# Side-chain swaps in a minibinder for an actinomycete polyketide cyclase-family protein

The site on this polyketide cyclase/dehydrase/lipid transport protein from Actinomycetes posed a problem of mixed chemistry. Along one helix, small nonpolar residues lay among long charged ones, with a strand and loops nearby. A binder had to cover the nonpolar surface while accommodating charges of both signs.

Target sequence: MATVRVEAFVDVTAERAWEAIADVGAVHERLLPGRVVAAEIDGDLRTLTMPGGARIRERIVAVDHELRRLAYSVIDGQALPLTYHHAAFQVVEGDGRTRIVWTTDLLPDALAPAVRARVERGILELKAVLEAAA

Starting binder: HDDMSPDDRARRRRRARRILRSLLAIVRAGRRGDEIARAGLRVFLEADLEYFMRVLEENPDALSPEGYRELRDFMRGFPNLPDDELFRPPQ

Predicted complex (target, then binder):
């Protein structure tokens, strides 16, 4: 099992950052507008439509408003040959600043460098979208 | 670029270094014959090759000169070379 953890400061309030992350059906508009075309929610299942028409299915594991933490897993449709995936976003407030922590647990371990490169880019894109929406 | 604070520039450089070191590590794993690493690279670079080339070019000191050339040459060959050519160790 490998864990990838990335973090970024965002120049918005923790409340506004969390509102965007917790709005799980709006991920294609509020977090990933260049990466995801549409998002659909059916219970705890989120289906993402990608720009080529590919569909990725995720399970929303937890939306914790007290911790400001979203936990989710990609369960089907992703192109990376992962056999396990569990991820979380957490909004942390401290010293007058808002920080987003993105963690991904994955198998097989050999894919950890690829996942790191993707989420290192991804958290910068998410930061930019959040700051533009404020 | 010059309008960024020193701390913001430092964070961007550290992130770029992490990205490039991660890419080089999985390239090297693929060259050692790791089929999972090869499959991941194909998926990963097909989507984002231009972005990663830009990160490399903007951060020429993030890797050793050997690592820089290795990653650059790999990514330049990626669109056109079969696996046995692409994953061959550099000459």
């Amino acid at each position: 099992m490998a864990t990838v953890r990335v973090e970024a400061f965002v120049d918005v309030t923790a409340e506004r950052a969390w509102e965007a992350i917790a709005d799980v059906g709006a991920v294609h508009e509020r977090l990933l507008p260049g990466r995801v075309v549409a998002a659909e929610i059916d219970g705890d299942l989120r289906t993402l439509t990608m720009p080529g028409g590919a569909r990725i299915r995720e399970r929303i594991v937890a939306v914790d408003h007290e911790l400001r933490r979203l936990a989710y897993s990609v369960i089907d449709g992703q192109a990376l040959p992962l056999t396990y995936h569990h991820a979380a976003f957490q909004v942390v407030e401290g010293d007058g600043r808002t920080r987003i922590v993105w963690t991904t647990d994955l198998l097989p371990d050999a894919l950890a460098p690829a996942v790191r490169a993707r989420v290192e880019r991804g958290i910068l894109e998410l930061k930019a979208v959040l700051e533009a929406a404020a | 670029h010059d309008d960024m604070s020193p701390d913001d520039r430092a964070r961007r450089r550290r992130r770029a270094r992490r990205i490039l070191r991660s890419l080089l590590a999985i390239v090297r794993a693929g060259r050692r014959g790791d089929e999972i690493a090869r499959a991941g690279l194909r998926v990963f670079l097909e989507a984002d090759l231009e972005y990663f080339m830009r990160v490399l070019e903007e951060n020429p000191d993030a890797l050793s000169p050997e690592g820089y050339r290795e990653l650059r040459d790999f990514m330049r060959g990626f669109p056109n070379l079969p696996d046995d050519e692409l994953f061959r160790p550099p000459q």

All structures and binding outcomes here were computed from a model of the interface, not measured. Each variant carried one swap and was compared with the incumbent, the best design up to that point.

## Helix 2 and the nonpolar patch

Phe44Tyr added a hydroxyl to a ring on the binder's second helix that rested against target Ala114, Ala117 and Arg118. The swap was predicted to impair binding. The variant could not be placed reliably on the target, but a plausible cost was burying a polar group in largely nonpolar surroundings.

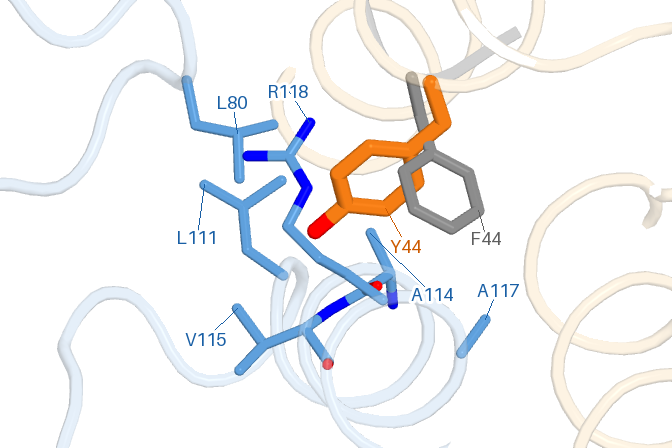
Phe44Tyr is overlaid on the earlier design's pose near target Ala114, Ala117 and Arg118, with the old side chain gray, the new one orange and target residues blue. Throughout, dashed lines are the polar contacts of just the one model drawn; the text goes by what most predictions agree on, which may be fewer bonds.

Val43Met lengthened the neighbouring binder residue, which touched Ala79 and Leu80 in a target loop. Predicted affinity decreased. No dependable bound structure emerged; perhaps the long, flexible methionine fitted the loop less neatly than compact valine.

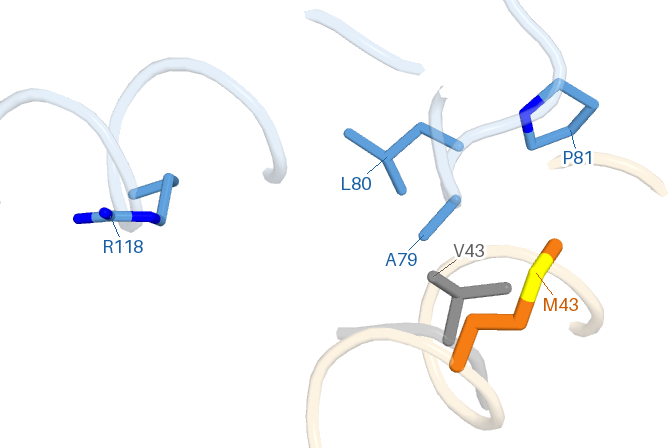
Val43Met is shown beside target Ala79, Leu80 and Pro81.

## Helix 1 and the target strand

Arg15His changed a residue on the binder's first helix that hydrogen-bonded to the backbone of target Glu7, lay against Glu120 and Leu124, and formed a salt bridge with Glu120. This was predicted to improve binding, and the variant became the incumbent. His15 hydrogen-bonded to Glu120 and still touched Leu124, while binder Ile19 and Ala25 gained contacts with target Arg121 and Pro113, respectively. A shorter polar side chain may have let the helix settle better.

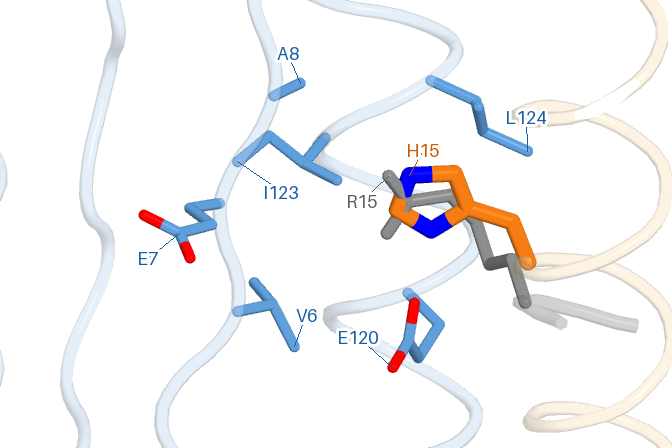
Arg15His is shown among target Glu7, Glu120 and Leu124.

One turn earlier, Arg11Glu reversed the charge of a residue that leaned on target Phe9, close to the positive Arg97. The variant was expected to be a stronger binder and was carried forward. Glu11 touched target Ala8, hydrogen-bonded to the Phe9 backbone and paired with Lys127, although binder Leu23 and Ala25 lost contacts. Relief of charge repulsion and the new backbone bond were likely contributors.

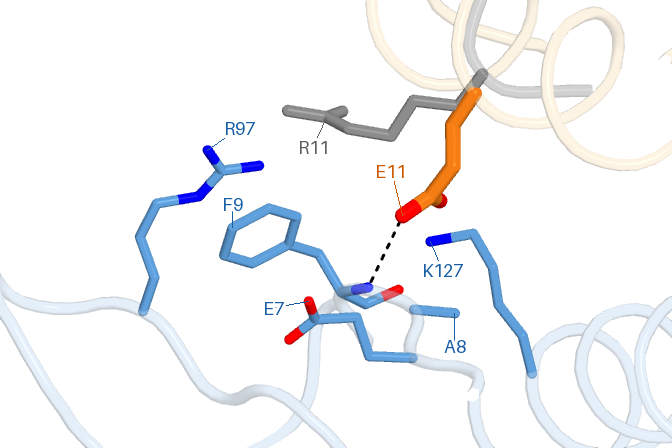
Arg11Glu appears with target Ala8, Phe9, Arg97 and Lys127.

## Along the target helix

Tyr51Phe removed the hydroxyl from a ring on binder helix 2 that lay against target Arg121. By the model, this variant was less likely to bind. Phe51 still met Arg121, and binder Leu23 regained contact with target Ala117, so the contacts did not explain the decline.

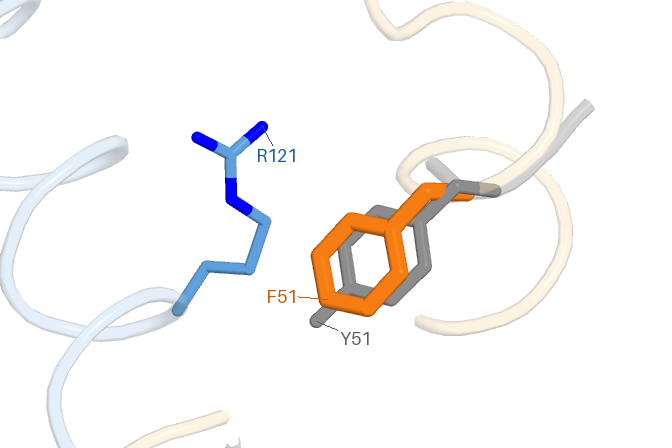
Tyr51Phe is shown next to target Arg121.

Ile19Trp enlarged a helix 1 residue seated against target Glu120 and Arg121. Predicted affinity decreased sharply. The model found no convincing arrangement for the complex, possibly because the bulky indole could not fit between the binder and target helices.

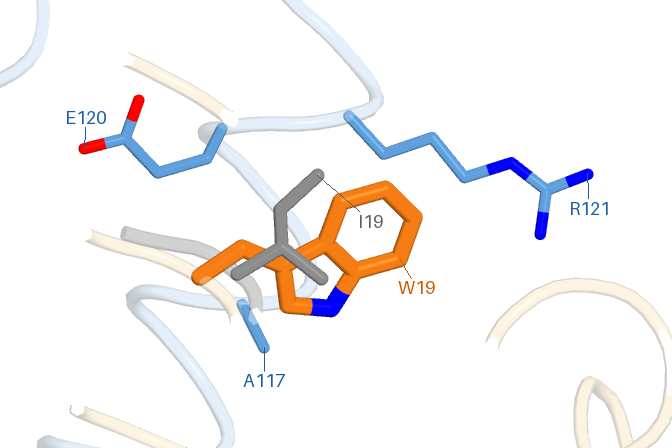
Ile19Trp appears with target Ala117, Glu120 and Arg121.

Ser22Ile put a branched, nonpolar side chain on helix 1 where serine touched target Pro113. It was predicted to be severely damaging. Ile22 reached both Pro113 and Arg116, but binder Ile36 lost contact with target Pro108. The added bulk may have levered another part of the interface apart.

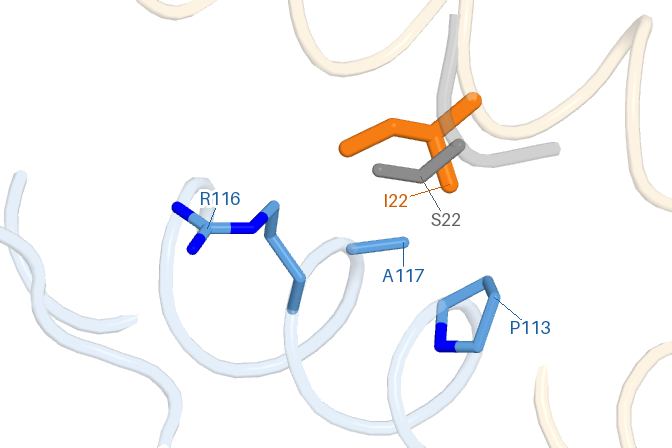
Ser22Ile is shown near target Pro113, Arg116 and Ala117.

His15Tyr replaced the histidine that, in the incumbent, hydrogen-bonded to both target Glu120 and the Glu7 backbone while touching Leu124. The variant was expected to be a much weaker binder. Its placement was uncertain, but the larger ring probably could not reproduce histidine's hydrogen-bond geometry.

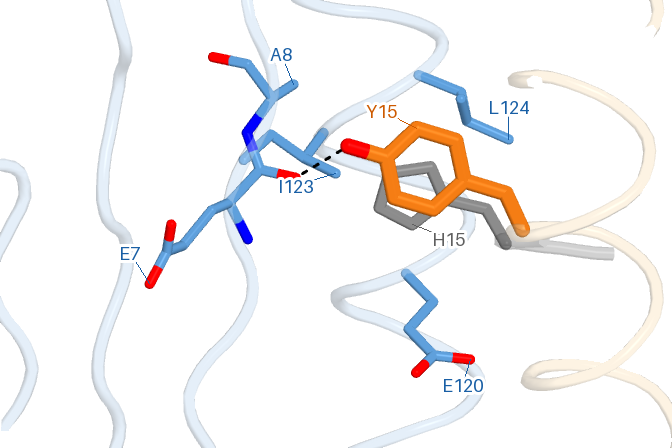
His15Tyr appears among target Glu7, Glu120 and Leu124.

Arg12Glu reversed a charge on helix 1 at a residue that only grazed target Leu124. Predicted affinity was essentially unchanged, and the incumbent stayed. Glu12 remained just as marginal, while binder Leu23 picked up target Ala117. Position 12 probably faced mostly solvent.

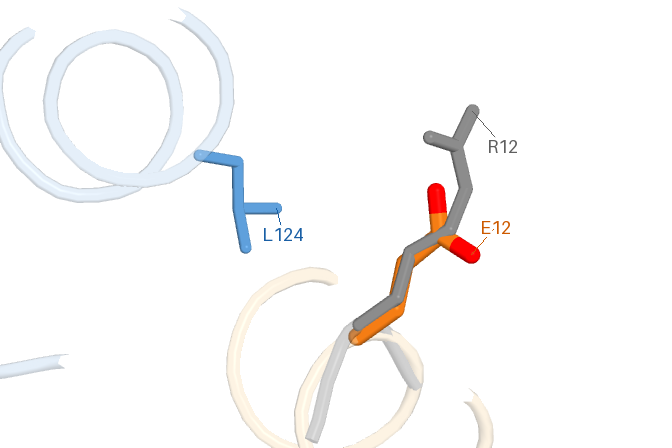
Arg12Glu is shown with target Leu124.

Ser22Glu introduced a longer, acidic side chain at the binder's contact with target Pro113. This was predicted to impair binding greatly, and no reliable complex was obtained. With both isoleucine and glutamate faring badly, limited room seemed a better explanation than polarity.

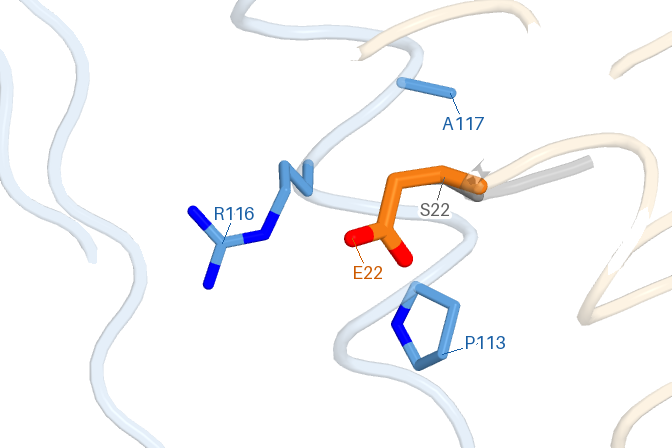
Ser22Glu appears beside target Pro113, Arg116 and Ala117.

## The nonpolar patch and the rim

Phe44Lys placed a positive charge where the incumbent's ring contacted target Leu80, Ala114, Ala117 and Arg118. The model rated this variant far less likely to bind and gave it no trustworthy position. Stripping water from a charged amine, especially near Arg118, was presumably costly.

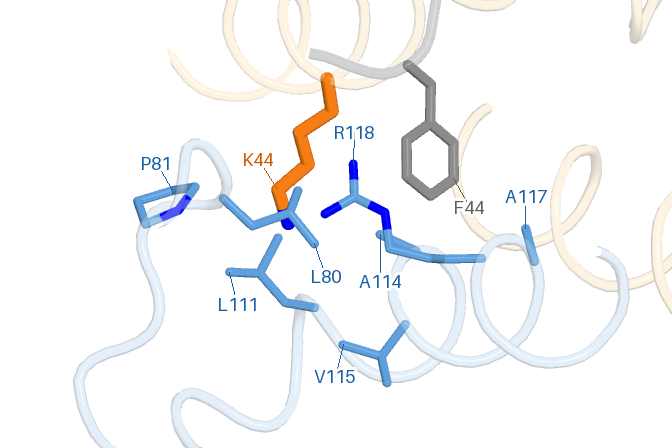
Phe44Lys is overlaid on the earlier design's pose among target Leu80, Ala114, Ala117 and Arg118.

Arg12Lys kept the positive charge on the binder residue that brushed target Leu124. The swap was predicted to be tolerated, with no clear gain, and was not retained. Lys12 made the same glancing contact, supporting the view that this position contributed little.

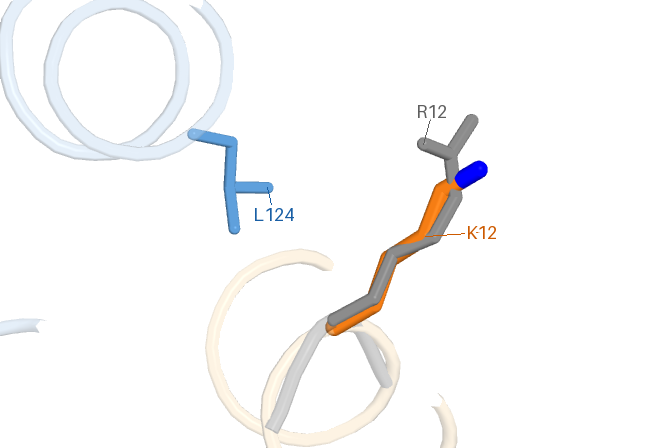
Arg12Lys is shown near target Leu124.

Phe44Leu exchanged the binder's ring against target Leu80, Ala114, Ala117 and Arg118 for a smaller aliphatic group. Predicted affinity increased substantially, making this variant the incumbent. Leu44 retained only the Ala114 contact, and binder Arg18 now lay near the like-charged target Arg116, so the contacts alone did not account for the gain. Leucine may have fitted with less strain while preserving the nonpolar character that tyrosine and lysine compromised.

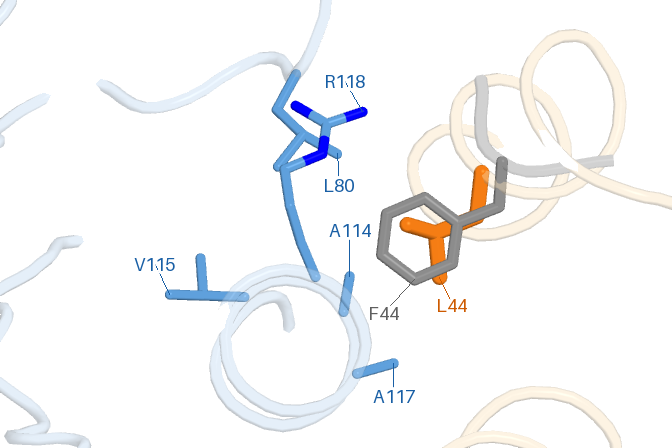
Phe44Leu appears with target Leu80, Ala114, Ala117 and Arg118.

## Polar contacts on both binder helices

Glu11Gln neutralized the binder residue that touched target Ala8, hydrogen-bonded to the Phe9 backbone and paired with Lys127. Predicted binding held about level, so Glu11 stayed. Gln11 lost the salt bridge but kept the other contacts, and binder Arg18 was no longer close to target Arg116. The earlier gain at position 11 therefore probably owed more to removing arginine, or to the backbone bond, than to the salt bridge.

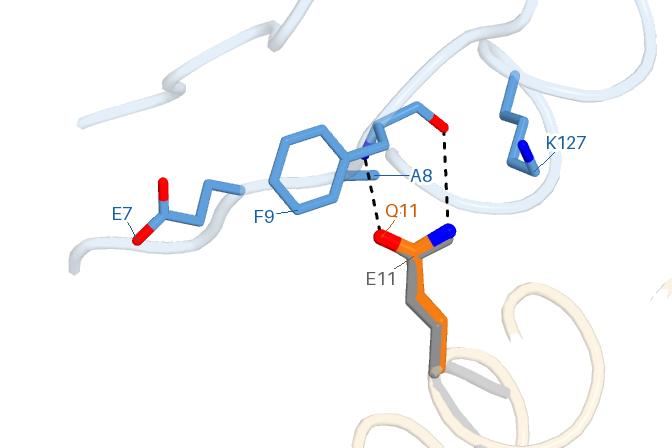
Glu11Gln is shown beside target Ala8, Phe9 and Lys127.

Arg18Lys altered a helix 1 residue that lay against target Glu120 in a salt bridge, with Arg116 nearby. The variant was expected to bind about equally well and was set aside. Lys18 still touched Glu120 but lost both the salt bridge and the proximity to Arg116, while binder His15 gained target Ile123. The lost attraction and relieved repulsion may have cancelled.

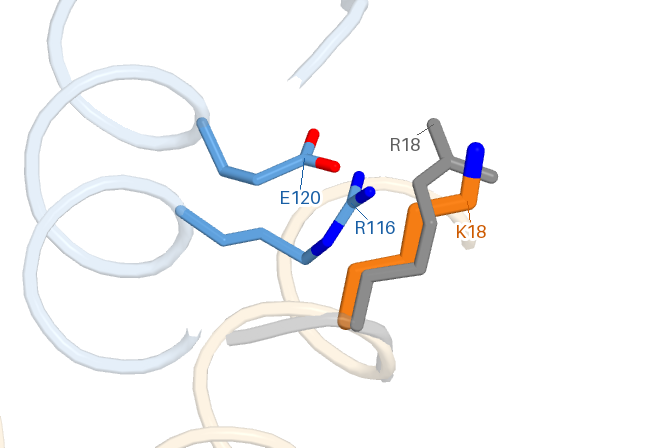
Arg18Lys appears with target Arg116 and Glu120.

Asp48Glu lengthened the helix 2 acid that paired with target Arg121. Predicted affinity hardly moved, and Asp48 was kept. Glu48 formed salt bridges with target Arg35, Arg118 and Arg121; elsewhere, binder Leu23 gained target Ala117 and binder Ile26 lost target Pro113. The added ion pairs may only have repaid the cost of desolvating and ordering flexible side chains.

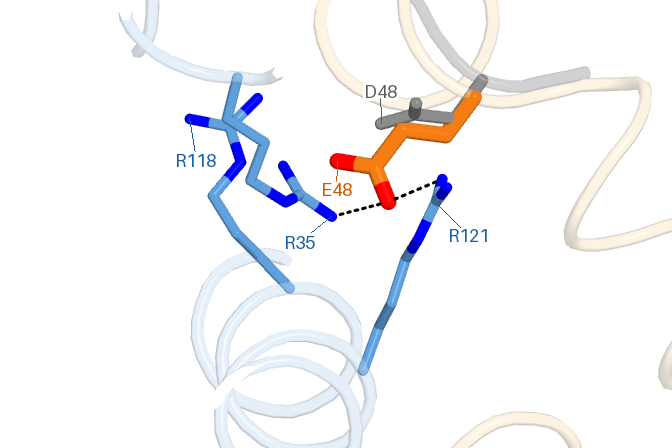
Asp48Glu is shown among target Arg35, Arg118 and Arg121.

His15Met substituted a flexible, nonpolar chain for the binder ring that touched target Leu124 and hydrogen-bonded to Glu120 and the Glu7 backbone. It was predicted to be highly damaging. Met15 rested on target Ile123 and Leu124 but made neither hydrogen bond, suggesting that nonpolar contact could not replace well-placed polar bonds here.

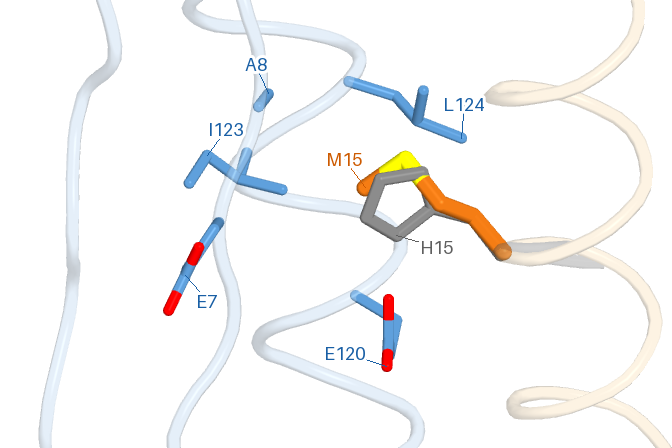
His15Met appears with target Glu7, Glu120, Ile123 and Leu124.

## The whole interface

The best design overall carried Arg11Glu, Arg15His and Phe44Leu. Its interface was modelled with confidence, and it was expected to be a much stronger binder than the start.

Final binder: HDDMSPDDRAERRRHARRILRSLLAIVRAGRRGDEIARAGLRVLLEADLEYFMRVLEENPDALSPEGYRELRDFMRGFPNLPDDELFRPPQ

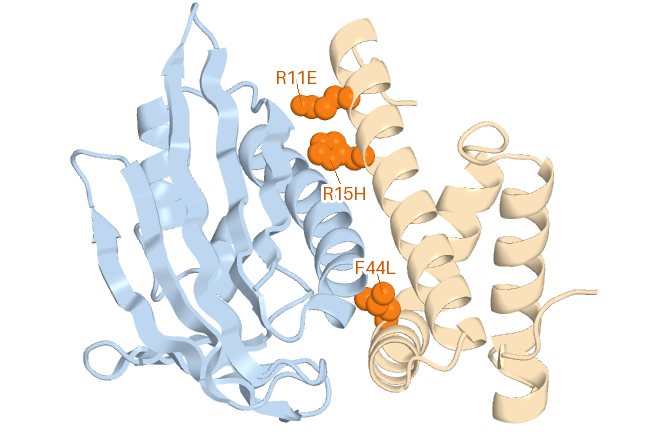
The final complex shows the target in pale blue and the binder in pale orange, with the changed side chains Glu11, His15 and Leu44 as orange spheres.

On binder helix 1, the predictions favored histidine at position 15, linking the target's Glu7 backbone to Glu120, over arginine, tyrosine or methionine. They preferred glutamate or glutamine at 11 beside the target strand, isoleucine over tryptophan at 19, and a small serine at 22 against target Pro113. Position 12 accepted either charge, and 18 accepted arginine or lysine.

On helix 2, they favored modest nonpolar side chains, with valine at 43 against the target loop and especially leucine at 44 against target Ala114. Facing target Arg121, either acid served at 48, and tyrosine was preferred to phenylalanine at 51. Binder Ile26 and Ile36 also supplied nonpolar contacts but were never varied.

By these predictions, the things to avoid were extra bulk at binder positions 19, 22 and 43, a polar or charged group at 44, arginine at 11, and the loss of histidine's hydrogen bonds at 15.